Nanobody variants against mycoredoxin

Target, mycoredoxin: MSIASIDTYTPAAGSVTMFSTGWCGYCKRLKSQLDAQGIAYTEVNIEEVDGTAELVASVNGGNQTVPTLIFPDGSTATNPSAREVSERIG

Starting nanobody, numbered sequentially: EVQLVESGGGVVQPGGSLRLSCAASGFTFRIEPEYWYRQAAGIERELIASIYEDGSTNYADSVKGRFTISRDNSENTMYLQMNSLRAEDTGLYYCVKIFEDLGGHFAFTYVWGQGTLVTVSS

Predicted complex (target, then binder):
Amino acid sequence: MSIASIDTYTPAAGSVTMFSTGWCGYCKRLKSQLDAQGIAYTEVNIEEVDGTAELVASVNGGNQTVPTLIFPDGSTATNPSAREVSERIG
Amino acid sequence: EVQLVESGGGVVQPGGSLRLSCAASGFTFRIEPEYWYRQAAGIERELIASIYEDGSTNYADSVKGRFTISRDNSENTMYLQMNSLRAEDTGLYYCVKIFEDLGGHFAFTYVWGQGTLVTVSS
């Protein structure tokens, strides 16, 4: 088993990493908002990438929760607004 | 709050059958994907069966043709029919359902049962 780390998924300045699933409506809504604002993101499906559900749980108090984002400074947020994302990537 | 309780585990001989049940209590607002995982001693949990909102299913290769996932939404219950059991099927079986968190993060989170033990031995 690979142990995923925040460092592995920490994105370059100006973008975010989004942990999601294929059925997640909140994830789809956030992606649509980020697209509308031209904000780059890398989507990681926690049902498809080993270790990432556990990583998400580690930053959500033990809960495997989507959407969860990692920002360039290594900080995280659960389902932030697109405005919050824009402010934190700058 | 949603709680999941698995039942139906036990000791069975190779070639036998068991039917596992997963009952949910508390609020369930949506029909999202539901899963069965298993874990043998000393190894990582394995996703073995999935059932989706549209009724489609997916199975791990190790159980295809032997296990069937189903659910009865009128009773808020999910099942795993296990046929032609083998020693390698021995393990702790977990059901998993999705909970929509409208009061906290407006997000989805996985809710796990405590597990029911299946032992396949002669």

All structures and binding effects described here were predicted by computation, and none was measured in a laboratory.

1. With E32L/L102Q, the modelled interface improved over the starting design. Binder E32 in CDR1 had grazed target W23, and L102 in CDR3 had grazed target Y26. Neither replacement made a lasting contact, so the contacts did not explain the gain. Both edits entered the parent sequence, the best design so far and the basis for the next comparison.

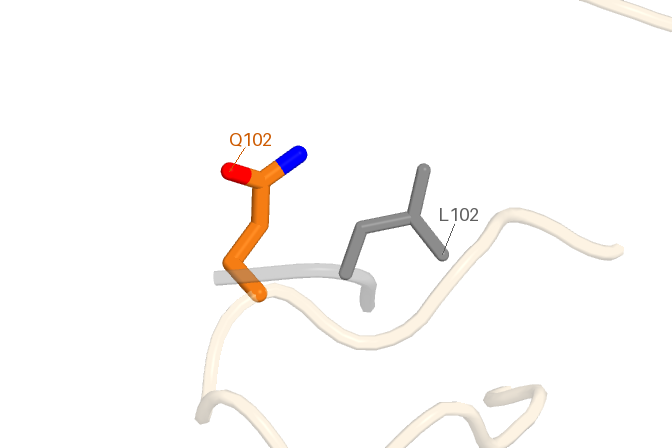
L102Q, with the old binder laid onto the new pose, the old side chain gray and the new one orange; target residues, otherwise blue, are too distant to appear. Each close-up shows one of several predicted models, with close polar atoms joined by dashes; some don't hold up in repeat predictions, and the text doesn't count them.

2. Y35F/E53D greatly underperformed the parent sequence in silico. Binder Y35 had hydrogen-bonded to target W23 and E47 and rested against E47, whereas binder E53 in CDR2 had only brushed W23. The candidate could not be placed reliably on the target. Loss of the tyrosine hydroxyl was a plausible cause, although neither edit was tested alone.

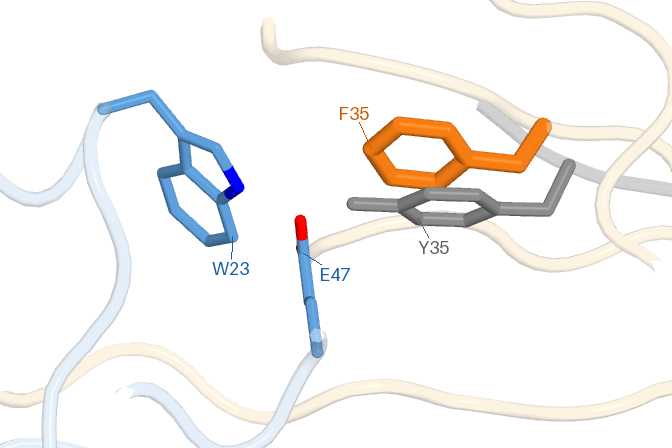
Y35F beside target W23 and E47.

3. Y35F/E53D/D101I gave a much lower predicted affinity. The additional edit replaced a CDR3 aspartate that had no stable target contact. The binding mode was again uncertain, so a hydrophobic residue there did not rescue the other two edits.

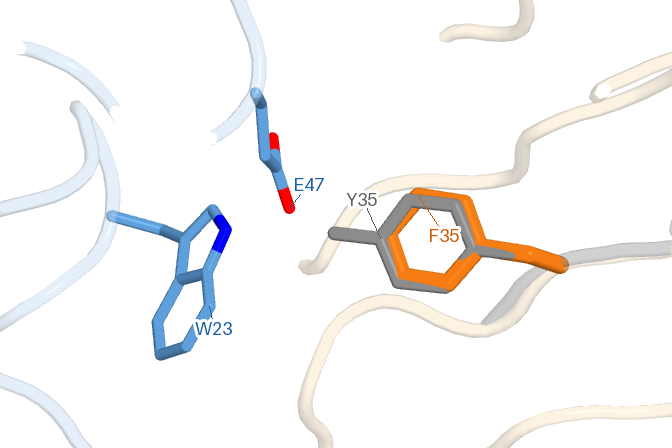
Y35F with target W23 and E47, the candidate overlaid on the parent pose.

4. After P33F, the modelled interface deteriorated sharply. Binder P33 in CDR1 had lain against target W23, and no dependable complex emerged without it. Phenylalanine may have been too bulky beside the indole ring, or the loop may have needed proline's constrained backbone.

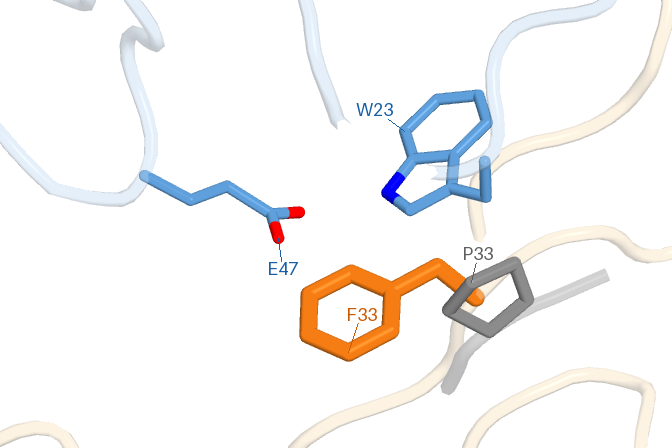
P33F near target W23 and E47, superposed on the parent pose.

5. The D101P/F108Y candidate underperformed in silico. Like phenylalanine, binder Y108 sat against target W23, C24 and Y26 and shared a backbone hydrogen bond with V66. Binder position 101 still had no regular partner, but binder H105 lost a hydrogen bond to the backbone of target T78. Either a poorly accommodated hydroxyl or a proline-induced shift in CDR3 could have been responsible.

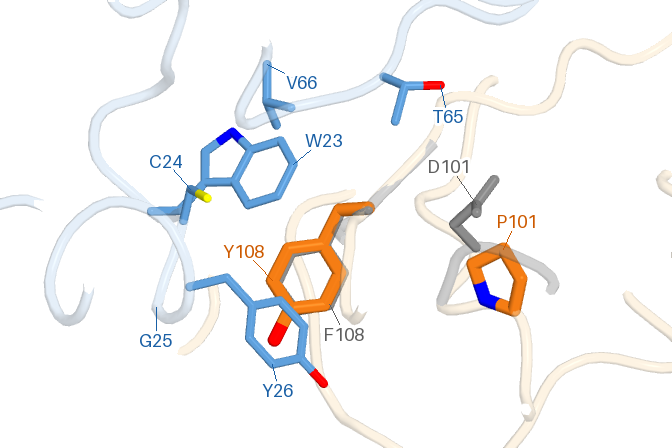
D101P/F108Y with target W23, C24, Y26 and V66.

6. For F106P/T109D/Y110T, predicted affinity was far lower. In the parent CDR3, F106 had contacted target Y26 and N79, and binder T109 had hydrogen-bonded to target T65. Binder Y110 had nestled among target W23, I46, E47 and Q64, with hydrogen bonds to the last two. Replacing that ring with a small threonine was probably costly, but three edits and an unresolved pose left the cause open.

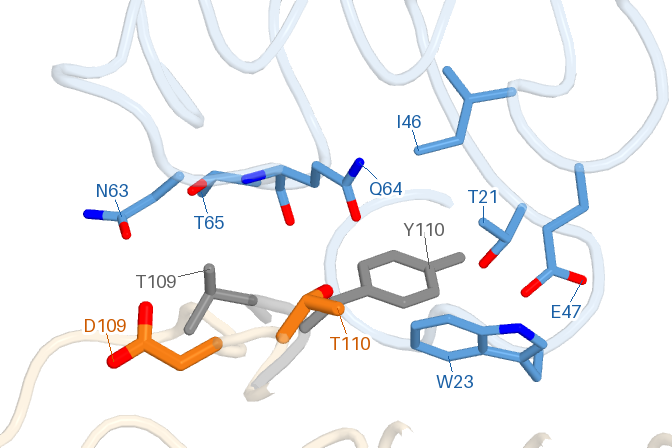
T109D/Y110T laid onto the parent pose, with target W23, I46, E47, Q64 and T65.

7. F106P alone outperformed the parent sequence in silico and was carried forward. Proline preserved both the packing against target Y26 and the hydrogen bond between the binder backbone and target N79, although binder H105 lost contacts with target T78 and N79. The rigid ring may have helped hold CDR3 in its bound shape. This result also pointed to T109D/Y110T as the likely problem in candidate 6.

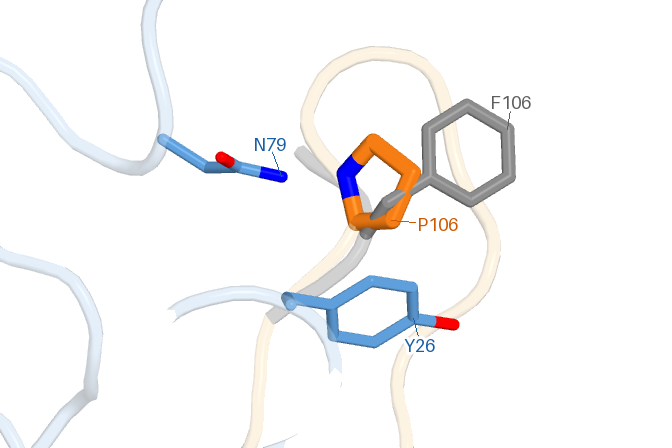
F106P beside target Y26 and N79.

8. E100D/F108L/T109A made the modelled interface deteriorate severely. Binder E100 had leaned on target Y26 and hydrogen-bonded to it, binder F108 had covered target W23, C24 and Y26, and binder T109 had engaged target N63 and T65. All three side chains became smaller, and no convincing pose remained. Reduced reach and a missing hydroxyl could have contributed, but the effects were not separable.

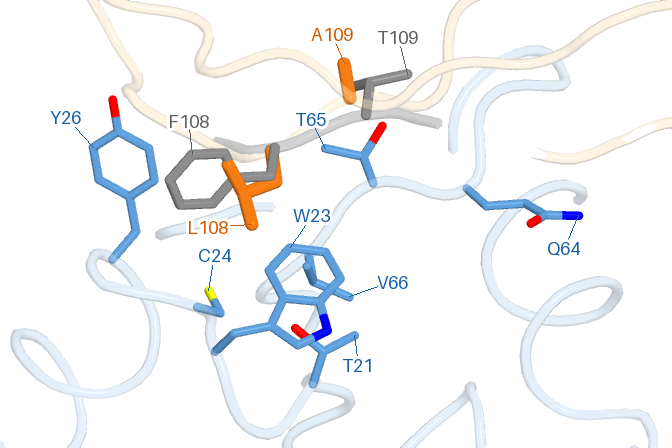
F108L/T109A with target W23, C24, Y26, T65 and V66.

9. With Y35F/D101G/Y110Q, predicted affinity was much lower. The edits replaced both binder tyrosines that had hydrogen-bonded to target E47, along with an aspartate that had only skimmed target Y26. The candidate's placement was unreliable, plausibly because E47 had lost its partners, though no single edit could be blamed.

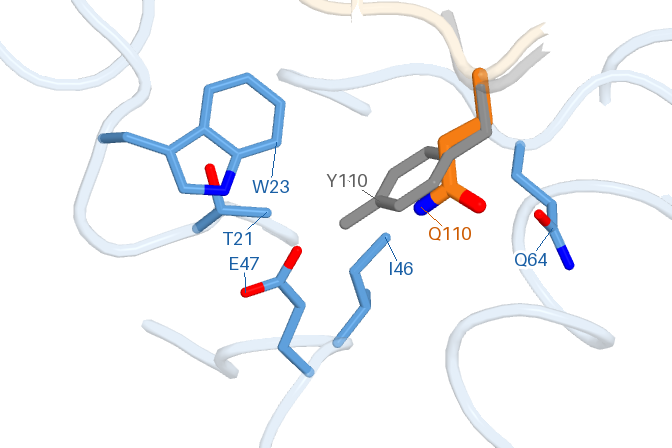
Y110Q overlaid on the parent pose, among target W23, I46, E47 and Q64.

10. F99K/Q102L/G104P gave a higher predicted affinity and became the parent sequence. Binder positions 99 and 104 had no persistent target contact before or after, and the restored L102 touched target Y26 as lightly as glutamine had. Binder H105 lost a hydrogen bond to the backbone of target T78. The contacts did not account for the gain; stiffening of CDR3 by proline was one untested possibility.

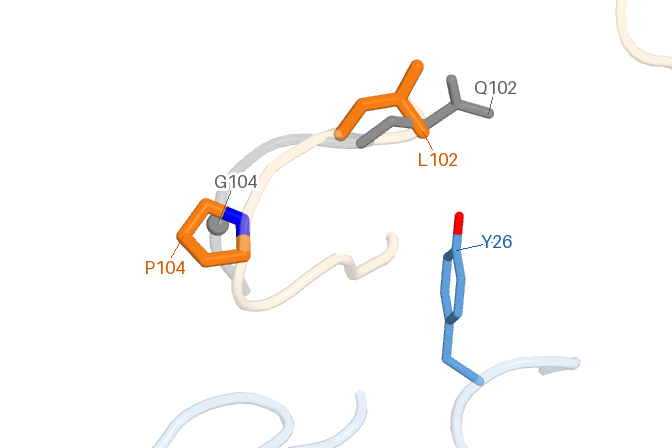
Q102L/G104P with target Y26.

11. F108V underperformed the new parent sequence in silico. Valine kept the backbone hydrogen bond with target V66 and still met target W23 and Y26, but it no longer reached C24. The smaller, branched side chain probably filled this hydrophobic site less completely than a phenyl ring.

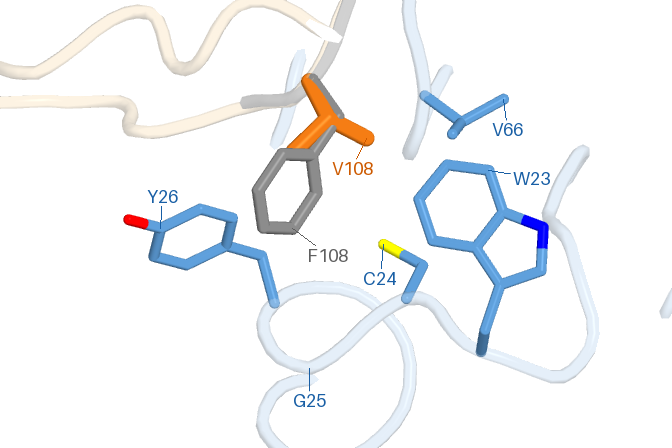
F108V among target W23, C24, Y26 and V66.

12. With K99Y/H105P/A107G, the modelled interface deteriorated greatly. Binder position 99 remained without a consistent contact, while position 105 traded a hydrogen bond to the backbone of target N79 for packing against T78. Binder A107 had lightly touched target Y26, T65, V66, P67 and T78, and glycine lost the last two. These modest changes did not single out a cause.

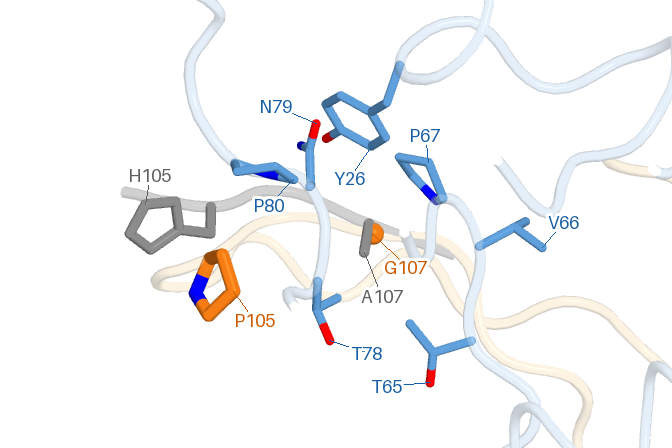
H105P/A107G with target Y26, P67, T78 and N79.

13. H105K/F108Y/Y110S underperformed by a wide margin in silico. Binder K105 formed a salt bridge with target E84, and binder Y108 retained the phenylalanine's contacts. Binder S110, however, held only target Q64, giving up W23, I46 and E47, and the binder's framework residue W112 lost its hydrogen bond to Q64. The new charge pair apparently could not offset the other changes.

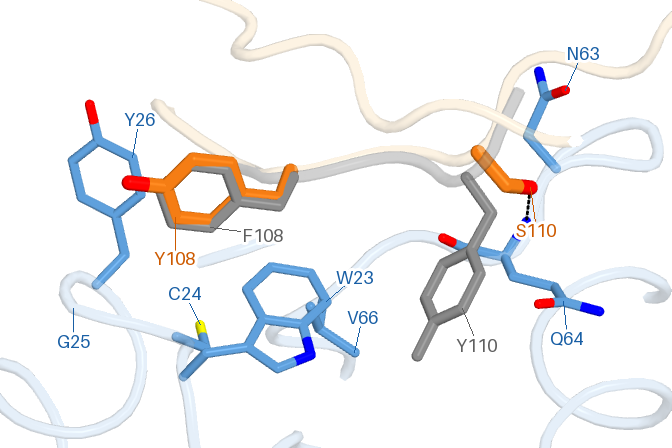
F108Y/Y110S with target W23, C24, Y26, Q64 and V66.

14. For A107G on its own, predicted affinity was far lower. Glycine kept faint contacts with target Y26, V66 and P67 but lost those with T65 and T78, which seemed too little to explain the drop. The alanine methyl may have filled a small gap, or glycine may have made the backbone too flexible next to binder F108.

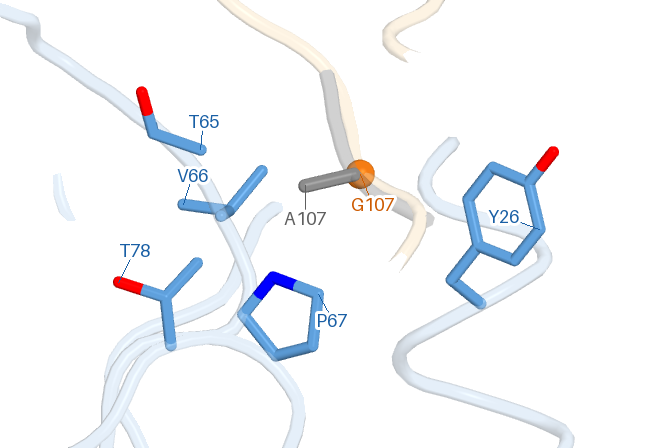
A107G among target Y26, T65, V66, P67 and T78.

15. The single edit Y110S caused the modelled interface to deteriorate sharply. Serine hydrogen-bonded to the backbone of target Q64, but the ring's packing and its hydrogen bond to target E47 disappeared, as did the bond from binder W112 to Q64. Binder Y52 gained contact with target W23, evidently a poor substitute for what Y110 had supplied.

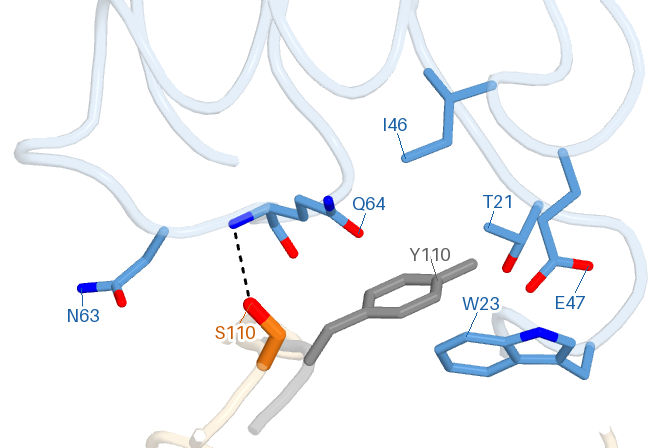
Y110S with target W23, I46, E47 and Q64.

16. I98Y/L102W/F108Y heavily underperformed in silico. Each enlarged side chain kept its predecessor's contacts, with binder Y98 against target W23 and binder W102 grazing target Y26. Yet the unedited binder Y110 lost its packing against target W23 and I46. Crowding around the target tryptophan may have displaced it, though which edit did so was unclear.

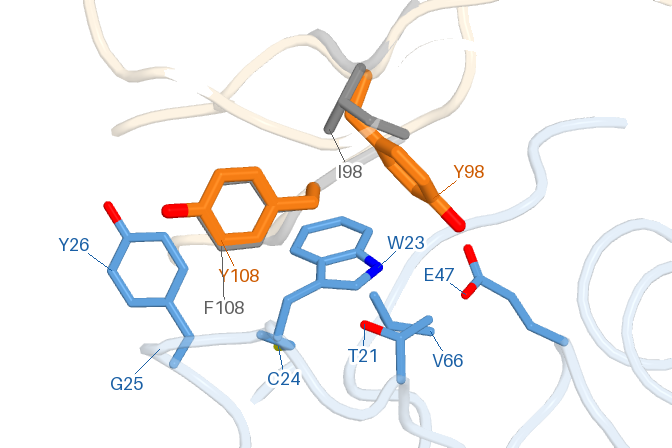
I98Y/F108Y with target W23, C24, Y26, E47 and V66.

17. H105P/A107G resulted in a much lower predicted affinity. As in candidate 12, binder P105 lay against target T78 instead of bonding to N79, and binder G107 brushed only target Y26, T65 and V66. K99Y was therefore not needed for a large loss. Because A107G alone had also produced one, the effect of H105P remained unknown.

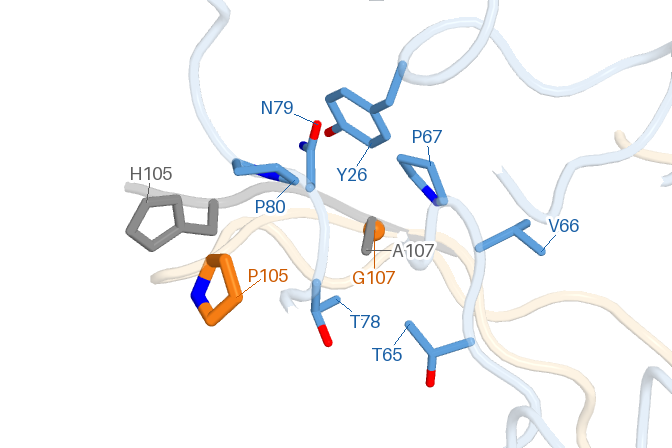
H105P/A107G beside target Y26, T65, V66, T78 and N79.

18. Following Y110N, the modelled interface deteriorated greatly. Asparagine rested on target Q64 and hydrogen-bonded to it, but did not engage W23, I46 or E47. Binder T109 shifted its packing from target N63 to T65, and binder W112 lost its bond to target Q64. As with serine, local polar contacts seemed unable to replace the tyrosine's surface and reach.

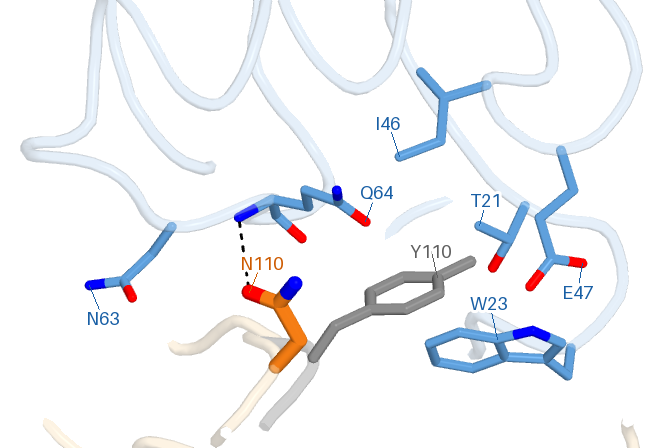
Y110N with target W23, I46, E47, N63 and Q64.

The best design was candidate 10, which far outperformed the start in silico. Its net edits were E32L/F99K/G104P/F106P, since position 102 had returned to leucine.

Final sequence: EVQLVESGGGVVQPGGSLRLSCAASGFTFRILPEYWYRQAAGIERELIASIYEDGSTNYADSVKGRFTISRDNSENTMYLQMNSLRAEDTGLYYCVKIKEDLGPHPAFTYVWGQGTLVTVSS

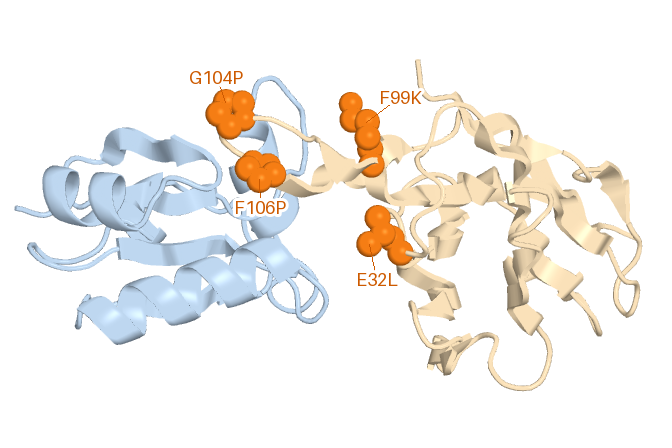
The final complex, with the target pale blue, the binder pale orange and side chains that differ from the start as orange spheres.

The predictions favored a binder that surrounded target W23 and Y26 with closely fitting side chains and paired its CDR3 backbone with target Q64 and V66. Single edits gave the clearest support for tyrosine at binder position 110, combining broad packing with a hydrogen bond to target E47, and for phenylalanine at binder position 108, reaching target C24. They also favored proline at binder positions 33 and 106, and alanine over glycine at 107.

Combined edits suggested keeping the hydrogen-bonding side chains of binder Y35, E100 and T109, which served target W23 and E47, Y26, and T65 respectively, along with the compact, hydrophobic binder I98. The predictions disfavored shrinking the aromatics at binder positions 108 and 110, adding bulk beside target W23, and assuming that a lightly contacting residue such as binder A107 was dispensable.